Nanobody design against a DUF3052 domain-containing protein

The target is a DUF3052 domain-containing protein: MAGYSETPLFKKLGIKENFRLALINAPENFEEQLGELPLGVIVNDKSRQPLNLILFFTKKELELNKNFPKLAKRVAPAGMLWVAWPKKASGVTTDLSFDVVQEIGLNAGMVDTKICAVDAVWSGLRFVFRLKDRARMSEL

The starting binder is a nanobody, numbered sequentially along its chain: DVQLVESGGGLVQPGGSLRLSCAASESDDSFHSDAWYRQGPGEQRELVAVIYISGELDYADSVKGRFTISRDNAKNMVYLLMSNLRPEDTAVYYCNRNWGEPWGQGTQVTVSS

Here is the predicted structure of the unmutated complex.
């Protein structure tokens, strides 16, 4: 756990009321770390509705490359895709780094807007659609 | 936790110019986008200009060619230069690097003949 910060993790991630979320490959008990979520939040909804937020945990570049484009298609035009990967200091084996994660997201057509610690083990990088692309996506 | 303080708003005639400023309360993490949003009377807050982490710039169609976002890293300042202002630009303007909450107090821009 990244200290006893007064800022709840769900606020750091940008989770708001009525959000549709997907948590993918999340560590055991991650939902406990999120704490009490805002009213109306739906986690791992089975509908085909666009998602406001995806949080994808991964340790492998090949897995991220394969899945990022698929996940991006599930994100609403104003939504976000967080990629979480292990910090160097965590001791967890990974071939991911900020530069690798950033490059994959940019190549998939999204843009990174925020980096933060998800917790003591995981770094997070948030991707959104570029402002110029979002109007076009809403028309389609 | 960095606080952002907006300033530079005011009353201006159509066709006029203003330069908004966004001051960070302290130096912080080095990897974030900087953005300007605005909220007109009875409207939802909308994103109008952004500098992405990569340095790429982007603007809403409604302000493209009239607004310029810039950053001075030495001063920890972000700016929005607004030119050829129109009555529909009337709003409270907010700078933000969180892509959402929390929001500052904002700075009021009023364009009125």
């Amino acid at each position: 756990m990244a200290g006893y910060s007064e800022t709840p993790l769900f606020k750091k991630l940008g989770i708001k009321e009525n959000f549709r979320l997907a948590l993918i490959n999340a560590p055991e008990n991650f939902e406990e770390q999120l704490g009490e979520l805002p009213l109306g939040v739906i986690v791992n909804d089975k509908s085909r509705q666009p998602l406001n937020l995806i949080l994808f945990f991964t340790k492998k570049e090949l897995e991220l490359n394969k899945n990022f484009p698929k996940l991006a298609k599930r994100v609403a035009p104003a939504g976000m895709l967080w990629v979480a990967w292990p910090k160097k200091a965590s001791g967890v084996t990974t071939d991911l780094s900020f530069d690798v994660v950033q490059e994959i997201g940019l190549n998939a057509g999204m843009v990174d807007t925020k980096i933060c610690a998800v917790d003591a083990v995981w770094s997070g990088l948030r991707f959104v659609f570029r402002l110029k692309d979002r109007a076009r996506m809403s028309e389609l | 936790d960095v606080q952002l303080v907006e300033s530079g708003g005011g009353l201006v005639q159509p066709g006029g110019s203003l330069r908004l400023s966004c001051a960070a309360s302290e130096s912080d993490d080095s990897f974030h986008s900087d953005a300007w949003y605005r909220q007109g009377p009875g409207e939802q807050r909308e994103l109008v200009a952004v500098i992405y982490i990569s340095g790429e710039l982007d603007y809403a169609d409604s302000v493209k060619g009239r607004f310029t976002i810039s950053r001075d890293n030495a001063k920890n300042m972000v700016y929005l230069l607004m030119s050829n202002l129109r009555p529909e630009d009337t709003a409270v303007y907010y700078c933000n690097r969180n892509w959402g909450e929390p929001w500052g107090q904002g700075t009021q821009v009023t364009v009125s003949s």

All structures and binding outcomes here come from computer prediction rather than measurement.

1. What does D58E, in the binder's CDR2, do to the starting baseline? Prediction: predicted affinity is about the same. D58 lies against target L131 and K132 and hydrogen bonds to the backbone of both. Glutamate, one carbon longer, keeps those bonds and packs against R130 and L131. Meanwhile, binder Y52 loses its hydrogen bond to the L131 backbone, so gains and losses may cancel. The starting design remains the baseline.

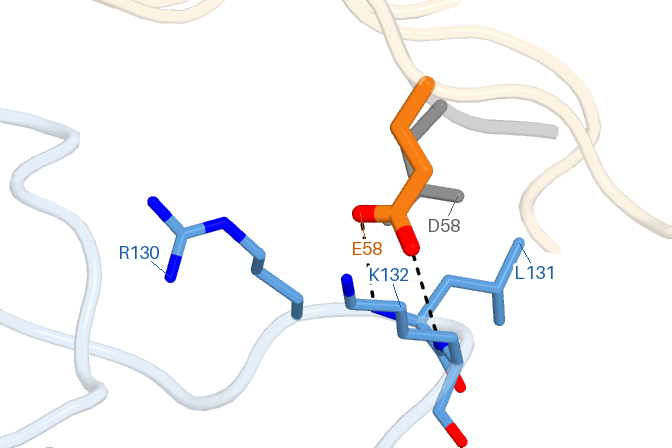
D58E beside target R130, L131 and K132, with the old side chain gray, the new one orange and target residues blue. Each close-up shows one of several predicted models, with close polar atoms joined by dashes; only those that persist from model to model count as bonds in the text.

2. How does the binder fare with F31G in CDR1? Prediction: the calculation has no real preference. The phenylalanine rests on target I115, which glycine only grazes. Binder I53 picks up contact with I115, while S33 loses its backbone hydrogen bond to target T113 and W99 leaves target V128. The ring at position 31 appears dispensable, perhaps because I53 partly covers for it. The baseline is unchanged.

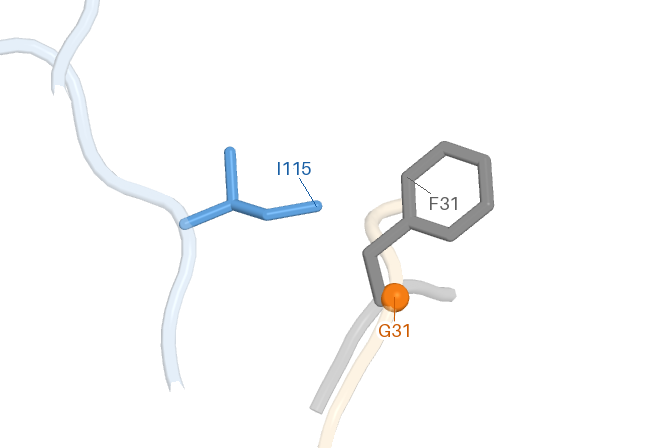
F31G next to target I115.

3. What follows from Y52I in CDR2? Prediction: predicted affinity falls sharply. Y52 spreads across target V111, T113 and R130 and hydrogen bonds to the L131 backbone. With isoleucine, the model cannot place the binder reliably. A shorter, branched side chain probably cannot cover the surface that the flat ring does, and it has no hydroxyl to offer. Y52 stays.

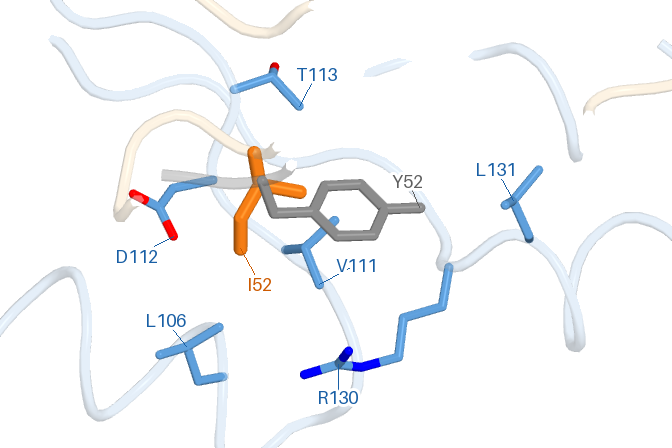
Y52I among target residues including V111, T113, R130 and L131.

4. What is the effect of D58Y in CDR2? Prediction: the replacement is disfavored by the calculation. It exchanges the small acid that bonds to the backbone of target L131 and K132 for a large, neutral ring. No dependable binding pose emerges, so the new contacts are unknown. Lost charge, added bulk or both could be responsible, and the baseline keeps D58.

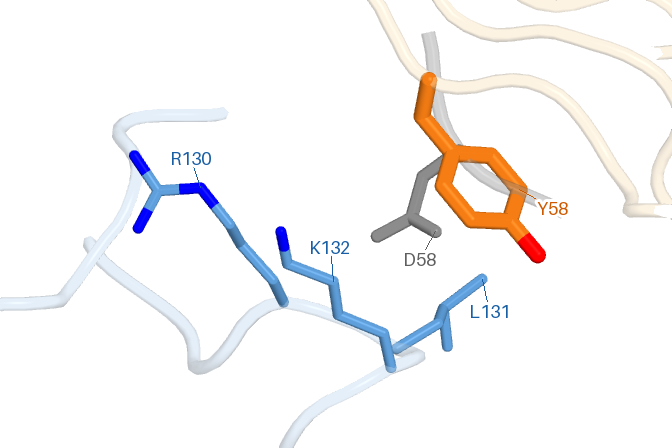
D58Y with target R130, L131 and K132.

5. And D58S at the same position? Prediction: predicted affinity is much lower. Serine can form hydrogen bonds, but it is uncharged and may be too short to reach the backbone of target L131 and K132 as aspartate does. The binder's placement is again uncertain. Since a small residue also does poorly, bulk alone is unlikely to be what matters here. The replacement is dropped.

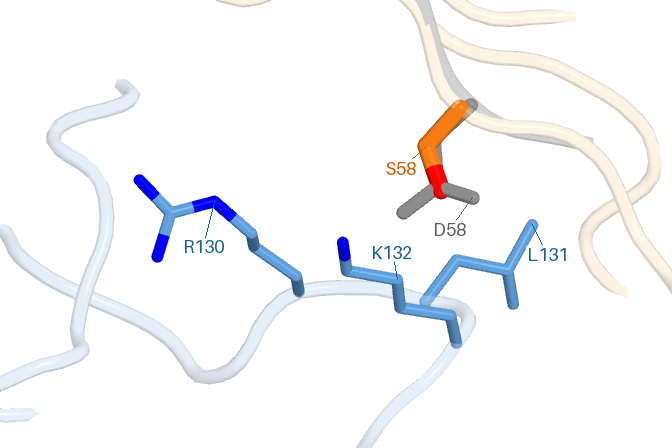
D58S with target R130, L131 and K132.

6. How does S33A in CDR1 compare with the baseline? Prediction: the two are about level by the score. Like serine, alanine touches target T113 and makes a backbone-to-backbone hydrogen bond with it. That bond needs no side-chain hydroxyl, which probably explains why removing one matters so little. The baseline retains S33.

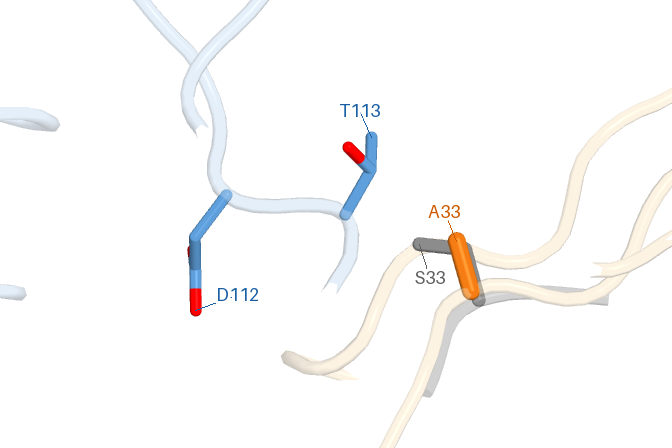
S33A near target D112 and T113.

7. What happens with D58N in CDR2? Prediction: it is predicted to destabilize the complex severely, and no trustworthy pose is found. Asparagine has nearly the shape of aspartate but lacks its charge, and one oxygen that accepts hydrogen bonds gives way to a donor group. Together with the other variants here, this suggests that the site at target L131 and K132 calls for a carboxylate. D58 is kept.

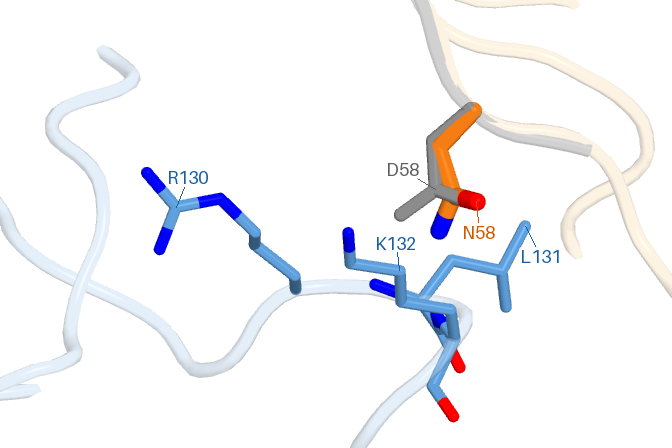
D58N near target R130, L131 and K132, with the variant laid onto the earlier design's pose.

8. What does F31K do in CDR1? Prediction: predicted affinity rises. Where phenylalanine lay on target I115, lysine lies against target F98, in a helix. Binder I53 gains a backbone-to-backbone hydrogen bond with target D112, although S33 loses the one with T113 and W99 loses contact with V128. Glycine brought the same two losses with no net benefit, so the F98 contact and the new bond are plausible sources of the gain. Lysine's long carbon chain can pack on an aromatic ring, and no salt bridge is seen for it. F31K enters the baseline.

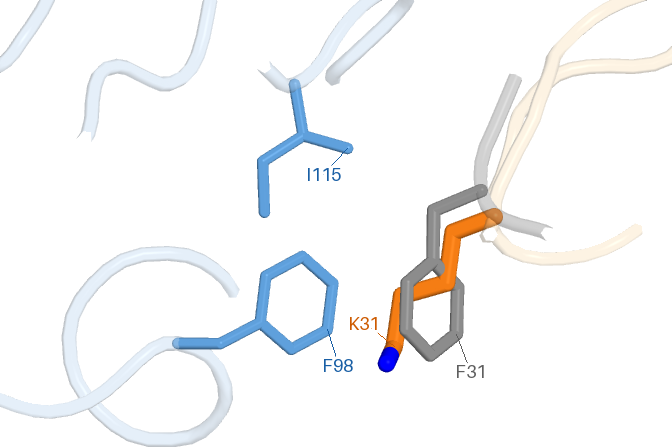
F31K with target F98 and I115.

9. What comes of H32N, next door in CDR1? Prediction: predicted affinity hardly moves. Neither histidine nor asparagine makes a lasting contact with the target, so exchanging one polar side chain for another has little at the interface to disturb. The baseline still carries F31K alone.

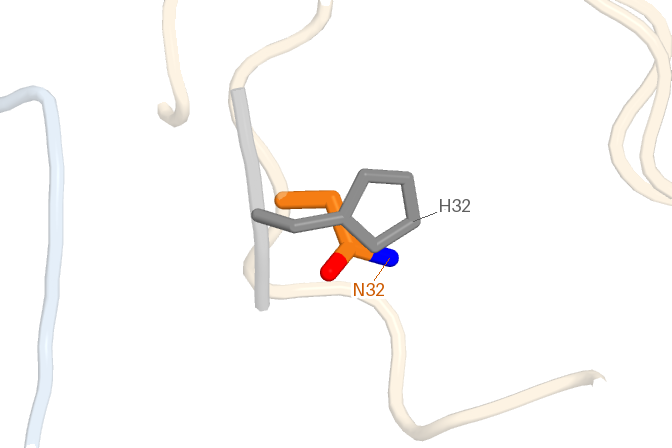
H32N, with no target residue close enough to be drawn.

10. How does Y52D in CDR2 fare? Prediction: it is far inferior by the score. The baseline tyrosine covers target V111, T113 and R130 and bonds to the L131 backbone, whereas the aspartate variant has no convincing pose. An acid might seem a suitable partner for R130, but it gives up the ring's broad surface and would put a charge near the nonpolar V111. The tyrosine is retained.

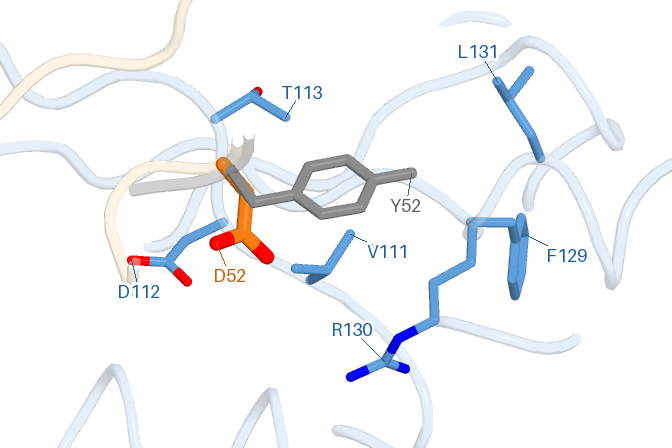
Y52D laid onto the earlier design's pose, among target residues including V111, T113, R130 and L131.

11. What does D58E do in CDR2 with K31 present? Prediction: it is predicted to stabilize the complex. In this baseline, D58 touches and hydrogen bonds to target L131 only. Glutamate bonds to the backbone of both L131 and K132 and packs against R130 as well as L131, while binder Y52 gives up its R130 contact and its bond to L131. In round 1, aspartate already held both backbone bonds. Here the longer acid restores a missing one, which may be why the same replacement now helps. The baseline becomes F31K/D58E.

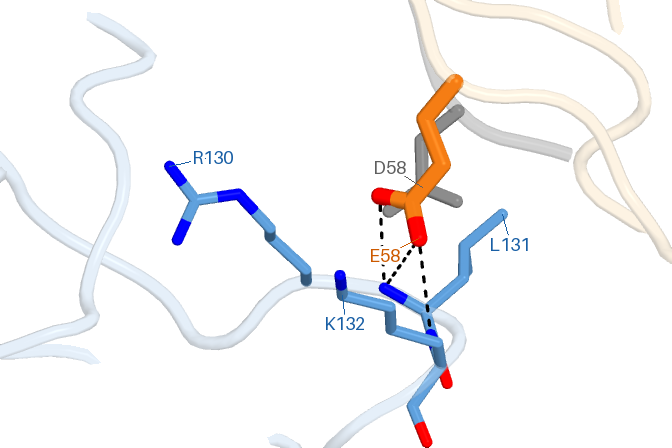
D58E beside target R130, L131 and K132.

12. What is the result of D34M in CDR1? Prediction: predicted affinity is lower. Neither residue contacts the target consistently, yet the neighboring contacts shift. Binder K31 leaves target F98 and forms a backbone hydrogen bond with I115, S33 forms one with T113, and H32 meets K114. Losing the F98 contact may outweigh these additions, or D34 may help shape the loop, but the contacts do not settle the cause. D34 stays.

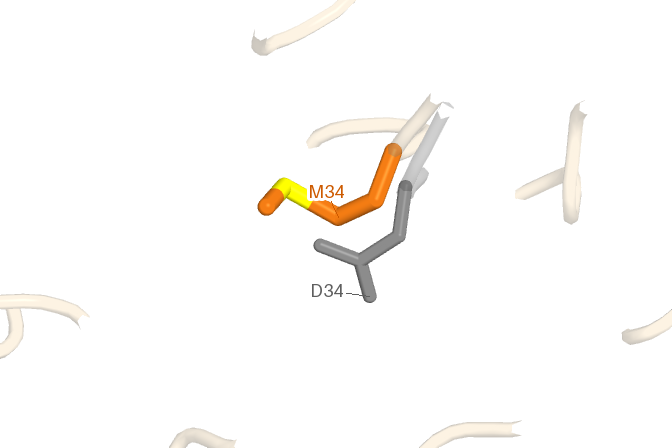
D34M, with no target residue near enough to be shown.

13. What about N98L in CDR3? Prediction: the calculation disfavors it. Binder N98 packs against target K114, and its backbone hydrogen bonds to R126. Leucine preserves that bond but packs against T113 instead, while binder W99 takes up contact with K114. Binder K31 and S33 also gain backbone bonds to target I115 and T113, as they did in round 12. These contacts do not explain the drop, though a polar amide may suit the charged surroundings better than leucine does. The baseline keeps N98.

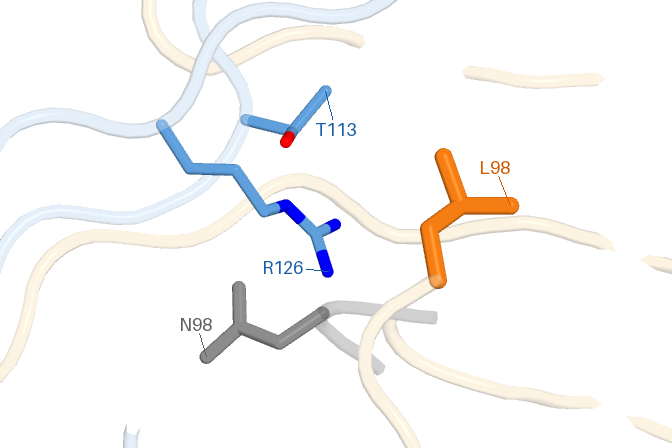
N98L with target T113 and R126, the old binder laid onto the new pose.

14. How does Y52L in CDR2 turn out? Prediction: predicted affinity falls steeply, and the model finds no reliable arrangement for the complex. In this baseline, Y52 only packs against target V111 and T113, with no hydrogen bond to L131. That bond therefore cannot be the whole reason tyrosine matters. With isoleucine and aspartate also far behind, the ring's size and flat shape are the likelier requirement. Y52 remains.

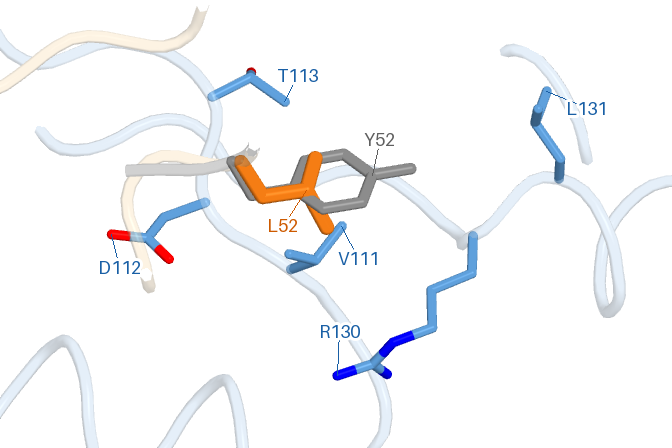
Y52L laid onto the earlier design's pose, near target residues including V111, T113, R130 and L131.

15. What does S33A in CDR1 do on the F31K/D58E baseline? Prediction: predicted affinity is essentially unchanged. Here serine hydrogen bonds to the backbone of target T113, and alanine loses that bond while still touching the residue. Binder S54 gains contact with target L106 and a backbone hydrogen bond to D112, and binder E56 stops packing against R130. As in round 6, either small side chain seems adequate. The replacement is not carried forward.

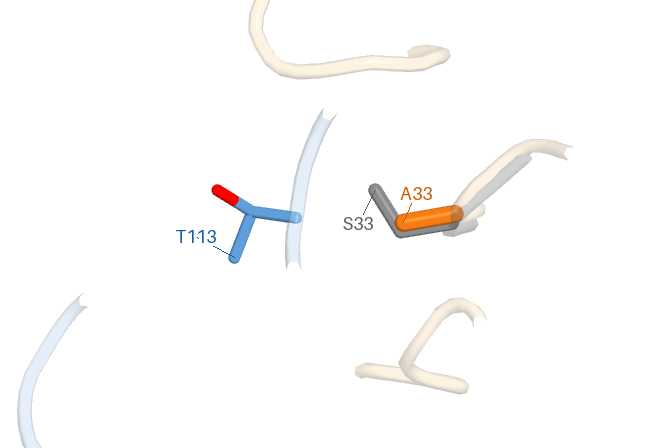
S33A beside target T113.

16. What is the effect of E101S in CDR3? Prediction: the calculation neither favors nor disfavors it. E101 forms a salt bridge with K16 in a target loop, whereas serine has no persistent partner. Elsewhere, binder S54 gains contact with target L106. The salt bridge may be worth little, as is common for charge pairs exposed to water, or the new contact may offset its loss. The baseline stands.

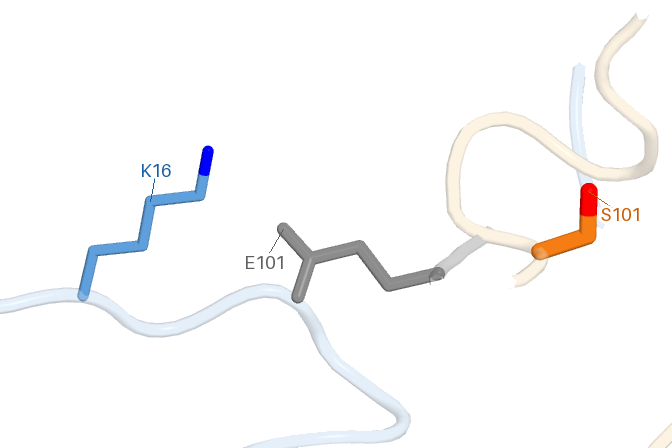
E101S with target K16.

The best design overall is F31K/D58E, which is far superior to the start by the score and has a confidently modelled interface: DVQLVESGGGLVQPGGSLRLSCAASESDDSKHSDAWYRQGPGEQRELVAVIYISGELEYADSVKGRFTISRDNAKNMVYLLMSNLRPEDTAVYYCNRNWGEPWGQGTQVTVSS

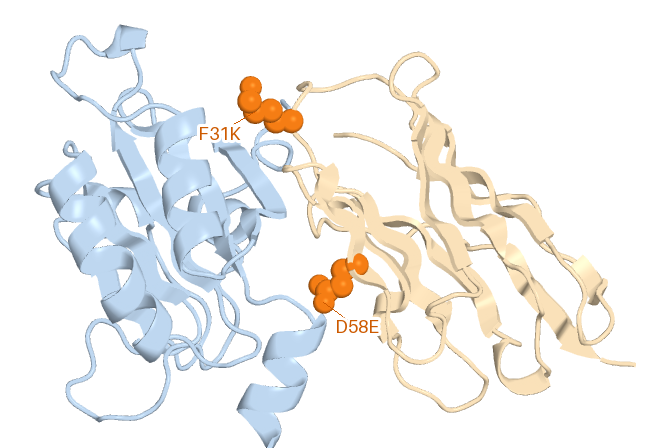
The whole final complex, with the target pale blue, the binder pale orange and the side chains that differ from the start as orange spheres.

What does this target want from a binder? The predictions favor one that covers the target strand from V111 to K114 and holds the stretch from R130 to K132, mainly through CDR2. Position 52 is best left as tyrosine, lying on target V111 and T113. Position 58 calls for an acid that bonds to the backbone of L131 and K132, with glutamate preferred once K31 is present. At position 31, the calculation favors lysine against target F98, and at binder position 98 it prefers asparagine to leucine.

Several other contacts complete the modelled interface, although no replacement tests them. Binder I53 packs on target F98 and D112 through K114, E56 forms a salt bridge with R130, framework L47 meets L131, and W99 rests on T113 and R126.

The predictions tolerate alanine at 33, asparagine at 32 and serine at 101. They argue against aliphatic or acidic residues at 52, neutral residues at 58, and methionine at 34, even though that position has no steady target contact. Extra backbone hydrogen bonds alone do not ensure higher predicted affinity, and a replacement that is neutral on one baseline can be favored on another.